Substitutions in a nanobody directed at a UBA domain-containing protein

The target is a UBA domain-containing protein from Candidatus Dojkabacteria, possibly a single domain of it: MDPKTEFESLKQELIDLGFTQEKLDELLLLGTEEILDIAITSLEQSEDDTALEELANMLQTPPTTQEEAAEKMNKVFTTAYGDNAETKKLELLNQYLKDTIEMTKKSKDLLDRYSQEDPTAIAAIQSNIDDPDAQKIQASLTE

The starting binder is a 113-residue nanobody: QVQLQESGGGLVQAGGSLRLSCAASGNTFSRINMGWYRQAPGKEREFVAAIGWFGGTRYADSVKGRFTISRDNAKNTVYLQMNSLKPEDTAVYYCASGRNKYWGQGTQVTVSS

Here is the predicted structure of the unmutated complex.
Amino acid sequence: MDPKTEFESLKQELIDLGFTQEKLDELLLLGTEEILDIAITSLEQSEDDTALEELANMLQTPPTTQEEAAEKMNKVFTTAYGDNAETKKLELLNQYLKDTIEMTKKSKDLLDRYSQEDPTAIAAIQSNIDDPDAQKIQASLTE
Amino acid sequence: QVQLQESGGGLVQAGGSLRLSCAASGNTFSRINMGWYRQAPGKEREFVAAIGWFGGTRYADSVKGRFTISRDNAKNTVYLQMNSLKPEDTAVYYCASGRNKYWGQGTQVTVSS
């Protein structure tokens, strides 16, 4: 599947799962920051000190416009992935959306089974209620 | 390569406020995604808040609505404004950067009841 076509399909699936446009935009902002971190981690593992220094200098000042943000993002991805930069960026965003869809579906299933008094779902929620990571999962379940 | 220095911790009564600062030094893009974690005695370190390069913020549910993360790009500093503090917020607060590769020394926050 063409990565751009897949991207649009995944966004629509999130909307169908109940995401408002506002929440989808917030999710995409966070996804963009996540894939930037992934690309930078890949560069740090490459040990190309000259490329790392140039990018660090460029990124000291966060962007003030969406156009500047896209330009800086593209530079990071081109440096990290070369000719595959655009394809890699979409692949990483698509994976981020797929992970979100999977978690959303699991959260909805857990809440539905809890409301039907499924002992496994009740135990899972109750055993994790004071765990900070479990609290993140439960917050996802109520959204 | 990156050094993080927390400040602003202290003793405060329940319901009070504190503002933590994390000054980052070093010329590294690890400042892109910065955050706060905390560790109470006998507990594992837990996530508190994070802010990304594009301004996206995330919060632990236990602090959402009470804590605000922000950044001052000119000073290379990230802040955590903590309002309506509870005794449960008592912990050592750590600044983290670079997908948690770099950590500060921590600053103690104590909330008396």

The site is mostly helical. Binder F29, in CDR1, rests on a largely hydrophobic patch that includes target I40, L52, L55 and L59. CDR2 lies against target E33, L36 and a loop containing P62 and P63, while CDR3 meets acidic target E34 and D37. Numbering runs sequentially along each chain, without an antibody scheme.

All structures and effects on binding come from computational prediction, and none is confirmed by experiment. Each trial modifies the parent, meaning the best binder up to that point.

Trial 1. I32T places a smaller, polar side chain in CDR1, where the isoleucine contacts target L36. The mutant is predicted to bind about as well as the parent and is not kept. The threonine leans on target I40 instead, so one contact may compensate for the other.

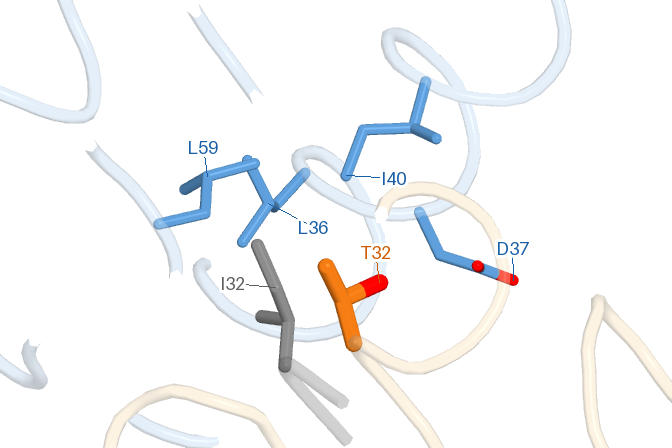
I32T near target L36, D37, I40 and L59, with the old side chain gray, the new one orange and target residues blue. These views use one predicted model apiece and draw its polar contacts as dashes; the text follows the consensus of the predictions, so the two can differ.

Trial 2. N27S shortens a CDR1 residue that has no lasting contact with the target. The computed effect on binding is neutral, and the parent stands. The mutant's pose is uncertain, so its contacts cannot be interpreted.

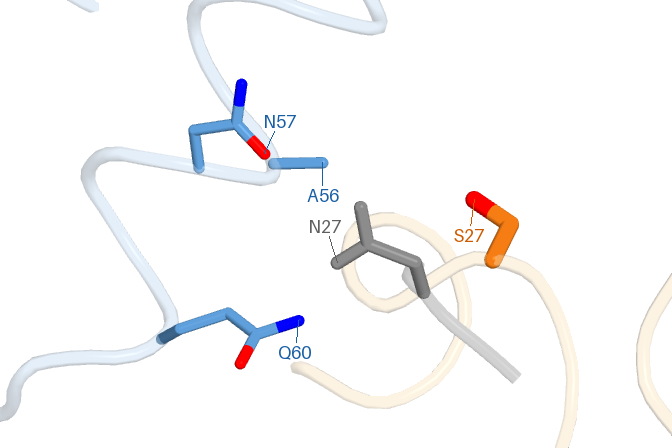
N27S near target A56, N57 and Q60.

Trial 3. F54Y in CDR2 is combined with R99K in CDR3. Binder F54 sits among target T32, E33, L36, P63, A69 and M73, while R99 forms a salt bridge with target E34 and touches D37. The predicted hold on the target loosens, and the pair is dropped. No reliable pose emerges. A hydroxyl may suit the largely nonpolar pocket poorly, or lysine may replace arginine imperfectly, but the effects cannot be separated.

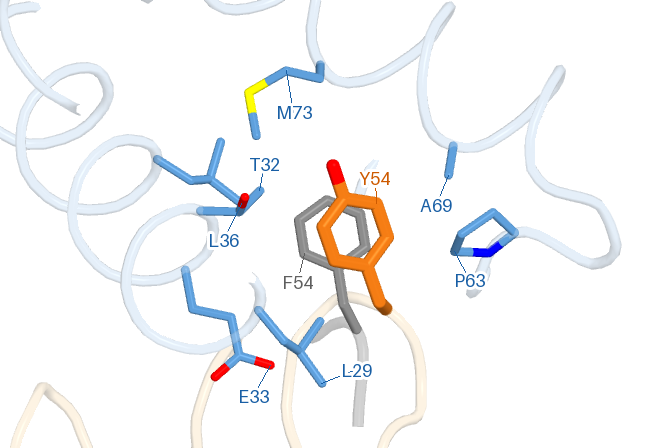
F54Y among target L29, T32, E33, L36, P63, A69 and M73.

Trial 4. T57G removes a CDR2 side chain that only grazes target L30. The mutant should bind much as the parent does and is not retained. The glycine makes no stable contact. Binder F54 loses target L36 and M73, and binder G55 loses its hydrogen bond to E33, but framework N73 gains packing and a hydrogen bond at target Q60, which may offset this.

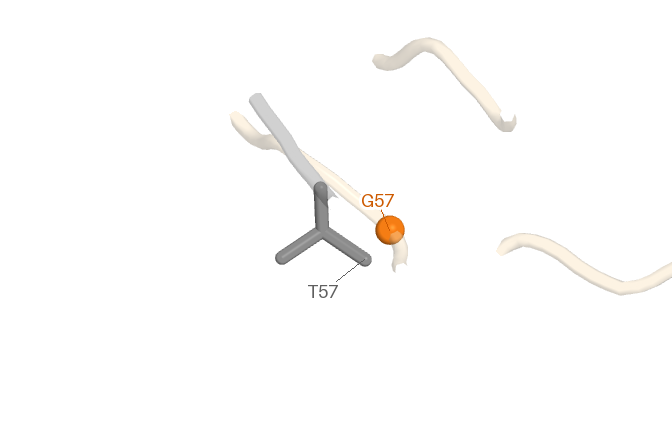
T57G, with no target residue close enough to be drawn.

Trial 5. W53Y exchanges aromatic residues in CDR2, where the tryptophan lies against target L36, L59, P62 and P63 and hydrogen-bonds to the L59 backbone. The predicted effect is strongly favorable, and the mutant becomes the parent. Tyrosine keeps the L59 bond, adds one to the target T61 backbone and reaches K72, while its own backbone bonds to target E33. Binder N33 stops packing against target D37. The smaller ring probably fits the hydrophobic surface while presenting its hydroxyl to exposed backbone.

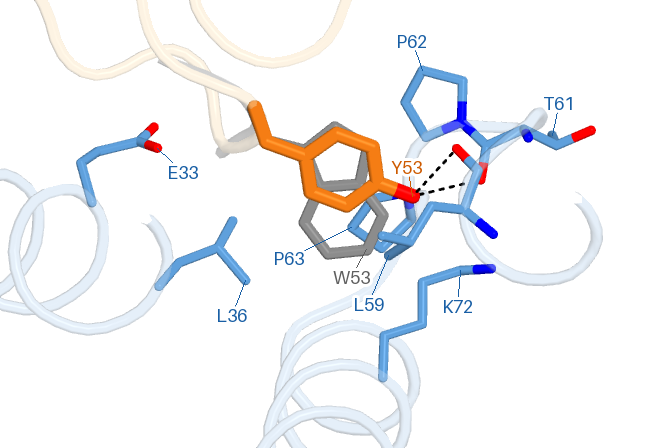
W53Y among target E33, L36, L59, T61, P62, P63 and K72.

Trial 6. G52Y adds a ring to CDR2 where the glycine only brushes target E33. The modelled grip weakens, so the parent is retained. The tyrosine lies against E33, and binder S30 gains a hydrogen bond to target E44. These added contacts do not explain the decline.

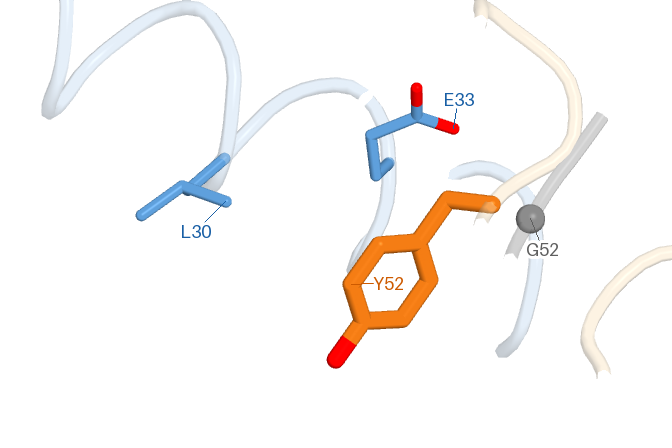
G52Y beside target L30 and E33.

Trial 7. G55I introduces a branched side chain at a CDR2 glycine whose backbone hydrogen-bonds to target E33. The mutant is expected to bind far less tightly than the parent and is discarded. Its pose is unresolved, but isoleucine may crowd the site or disfavor a backbone shape that glycine allows.

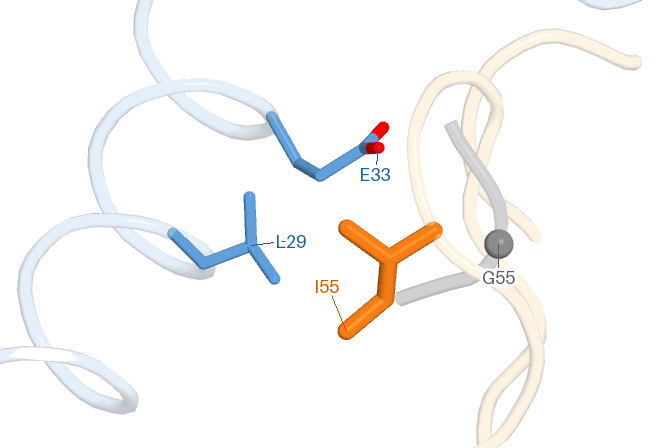
G55I beside target L29 and E33.

Trial 8. I32A is paired with Y53F. In this parent, binder I32 contacts target I40, and Y53 hydrogen-bonds to the backbone of target L59 and T61. The computed effect is strongly detrimental, and neither substitution is kept. Alanine only skims target D37 and I40. Phenylalanine keeps most of the ring's packing but loses target K72 and the bonds to L59 and T61. The missing hydroxyl is a plausible cause, although I32A may contribute.

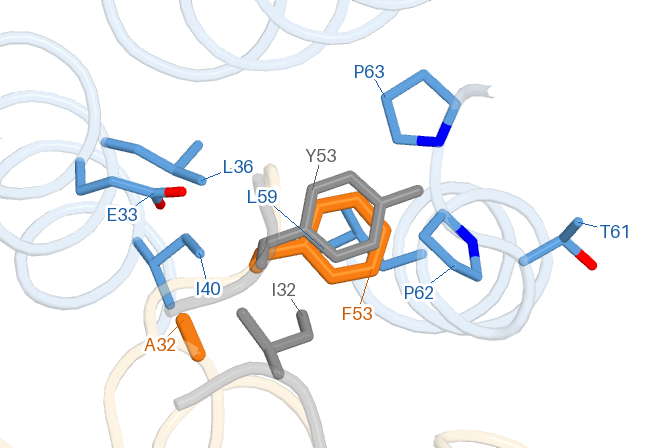
Y53F and I32A with target E33, L36, I40, L59, T61, P62 and P63.

Trial 9. R99T replaces a CDR3 arginine that now forms a salt bridge with target D37 and a hydrogen bond with T41. The predicted hold slackens, and the arginine stays. Threonine still touches D37 but makes neither polar interaction, suggesting that length and positive charge matter here.

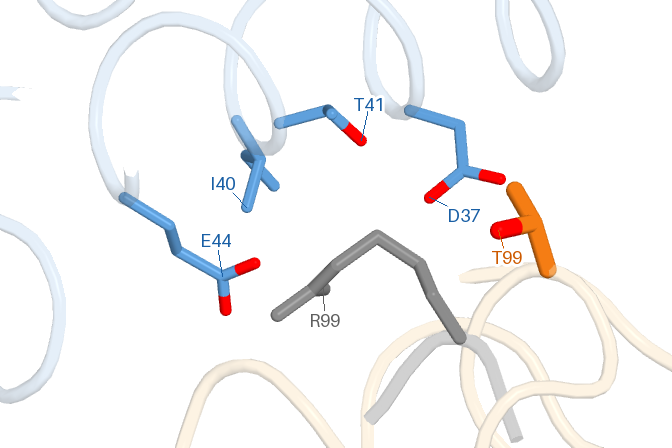
R99T near target D37, I40, T41 and E44.

Trial 10. G98R adds a long, positive side chain to CDR3, at a glycine with no consistent target contact. The mutant should bind more tightly than the parent and replaces it. The arginine also lacks a consistent contact in this model, so contacts do not account for the gain. General attraction to the acidic target is one possibility.

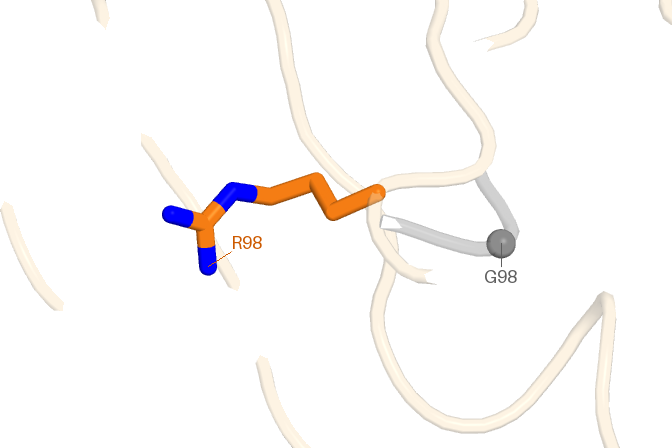
G98R, with the old binder laid onto the new pose and no target residue close enough to be drawn.

Trial 11. Y53L and G56S both alter CDR2. Binder Y53 spans target L36, L59, T61, P62, P63 and K72, and the G56 backbone bonds to target E33. The predicted effect is highly unfavorable, and the pair is rejected. Leucine keeps only its backbone bond to E33 and its packing with L59. Serine touches target L29 and L30 and bonds to E33, while binder T28 loses its bond to target A56. The lost tyrosine contacts are the likelier cause, though this is not isolated.

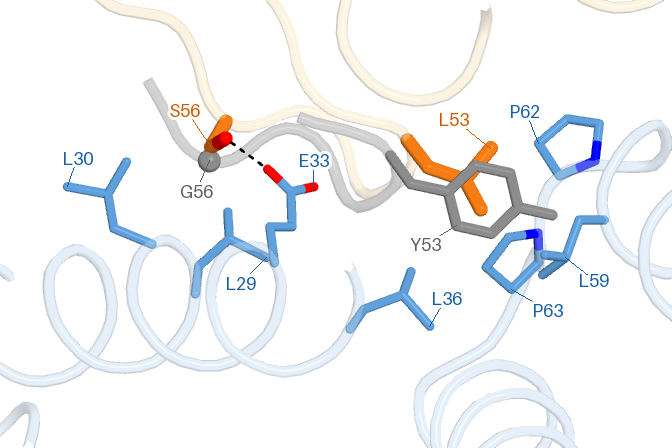
Y53L and G56S with target L29, L30, E33, L36, L59, P62 and P63.

Trial 12. T28P changes a CDR1 threonine that touches target A56 and L59 and hydrogen-bonds to the A56 backbone. The modelled hold is essentially unchanged, and the parent stands. Proline rests against target A56 and Q60 without that bond, which therefore appears dispensable.

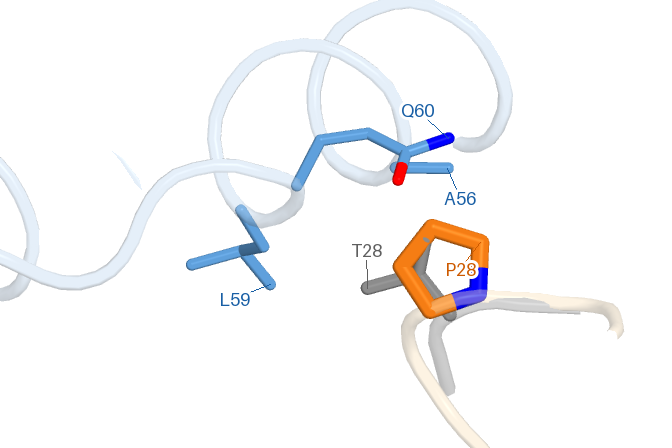
T28P near target A56, L59 and Q60.

Trial 13. F54M puts a flexible, nonpolar chain in place of the CDR2 ring seated among target T32, E33, L36, P63, A69 and M73. The mutant is expected to bind about as well as the parent and is not adopted. Methionine gives up L36 and P63 but keeps the rest, including the backbone bond to E33, and binder T28 loses its bond to target A56. The pocket seems to accept hydrophobic bulk without requiring a ring.

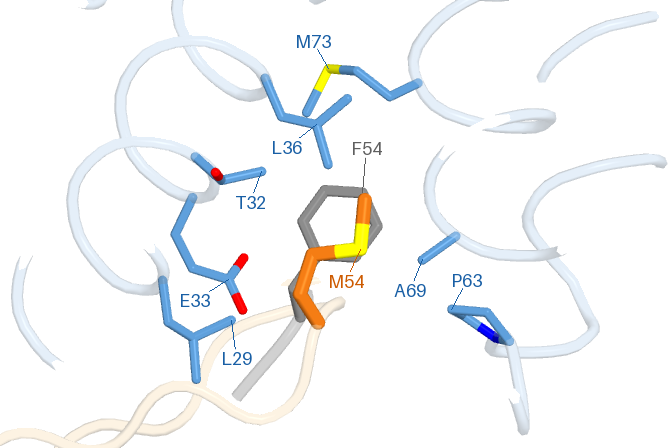
F54M among target L29, T32, E33, L36, P63, A69 and M73.

Trial 14. G52R places a positive side chain at the CDR2 glycine that grazes target E33. The computed effect is severely detrimental, and the glycine is retained. Arginine lies against target L30 and E33 without forming a salt bridge. Binder R31 gains target Q60, but binder T28 loses L59, Y53 loses K72 and G55 loses its bond to E33. The arginine may unsettle its neighbors while gaining little from its charge.

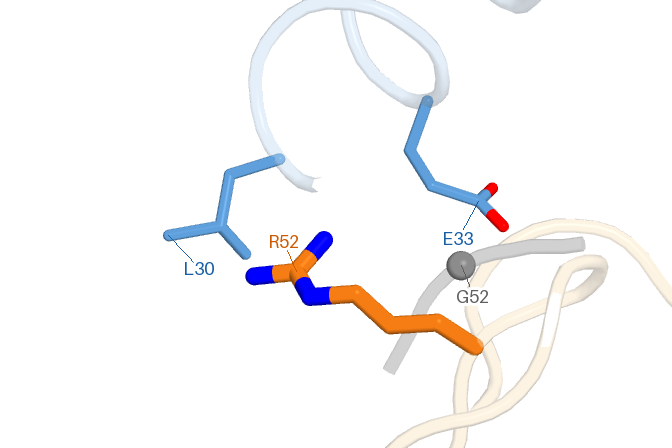
G52R beside target L30 and E33.

Trial 15. Y53L is combined with K101R. Binder Y53 packs and hydrogen-bonds around target L59 to P63, whereas K101, in CDR3, has no regular target contact. The predicted hold loosens sharply, and the pair is dropped. The pose shifts, leucine again keeps only target E33 and L59, and R101 remains unengaged. Together with trial 11, this points to the loss of the tyrosine as the probable cause.

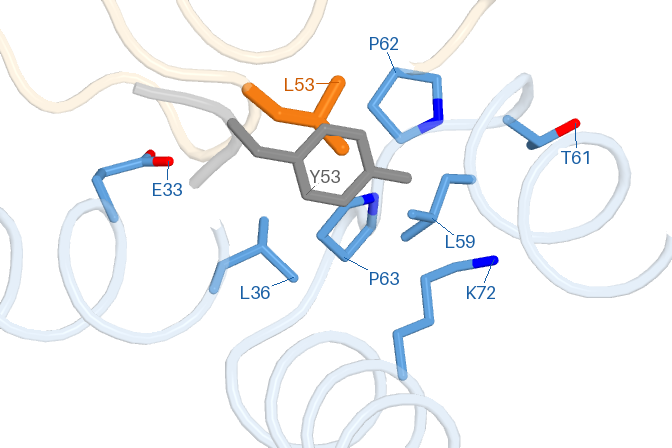
Y53L among target E33, L36, L59, T61, P62, P63 and K72.

Trial 16. G52F and G56S replace CDR2 glycines, the first brushing target E33 and the second bonding to it through the backbone. The mutant should bind more tightly than the parent and takes its place. Phenylalanine lies against E33, and serine keeps the backbone bond while packing against target L29, L30 and E33. Binder T28 loses its bond to target A56. Closer packing around E33 may explain the gain, but neither substitution can be credited alone. Position 52 evidently can hold a ring in this setting, despite the result with tyrosine.

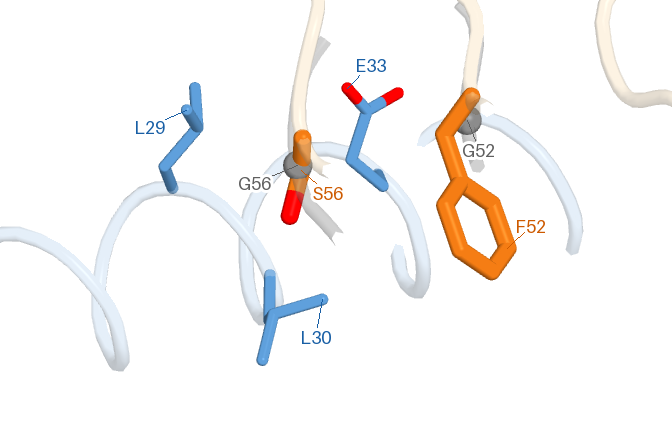
G56S and G52F beside target L29, L30 and E33.

Trial 17. R98N shortens and neutralizes the CDR3 arginine. In the current parent, this residue forms salt bridges with target D37 and E44, rests on I40, and hydrogen-bonds to T41 and the D37 backbone. The predicted effect is strongly unfavorable, and the arginine stays. Asparagine keeps only a hydrogen bond to D37, and binder R99 loses its bond to target T41. Like glycine, asparagine probably lacks the reach and charge this acidic helix favors.

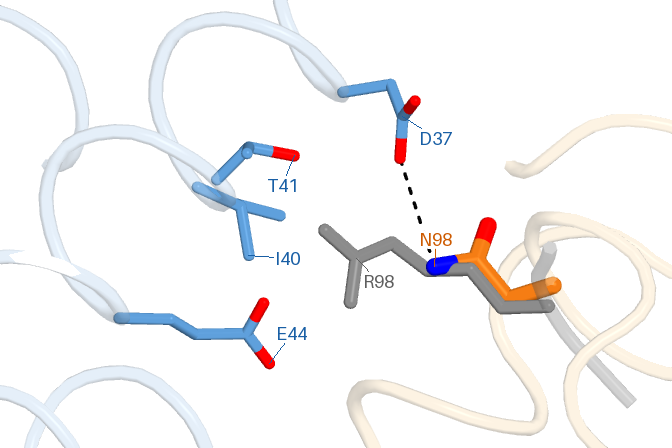
R98N near target D37, I40, T41 and E44.

The best design overall comes from trial 16 and carries G52F, W53Y, G56S and G98R: QVQLQESGGGLVQAGGSLRLSCAASGNTFSRINMGWYRQAPGKEREFVAAIFYFGSTRYADSVKGRFTISRDNAKNTVYLQMNSLKPEDTAVYYCASRRNKYWGQGTQVTVSS

It is predicted to bind far better than the starting nanobody, and its interface is modelled with confidence.

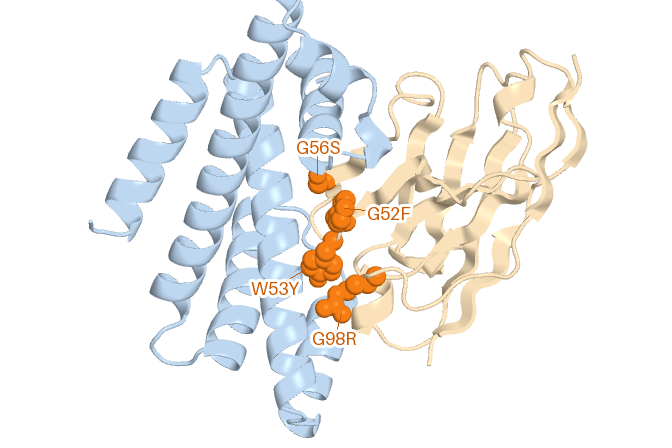
The final complex, with the target pale blue, the binder pale orange and side chains that differ from the start shown as orange spheres.

The predictions favor a binder that combines hydrophobic packing and backbone hydrogen bonds in CDR2 with positive charge in CDR3. Binder position 53 is best served by tyrosine, which covers target L36, L59 and P63 and bonds to the backbone of L59 and T61. Position 54 suits a large nonpolar side chain, phenylalanine or methionine, against target A69 and M73. The binder backbone at 53 to 56 gathers around target E33, with glycine favored at 55 and with F52 and S56 supported as a pair. Arginines at 98 and 99 suit the helix bearing target D37, T41 and E44. Binder F29 covers the patch around target I40, L52 and L55, although no trial tests it.

The predictions argue against isoleucine at 55, arginine or tyrosine at 52, and short, neutral residues at 98 or 99. Phenylalanine or leucine at 53, and F54Y with R99K, also fare poorly, though only paired substitutions test them. Binder positions 27, 28, 32 and 57 tolerate the single substitutions tried, with no predicted gain.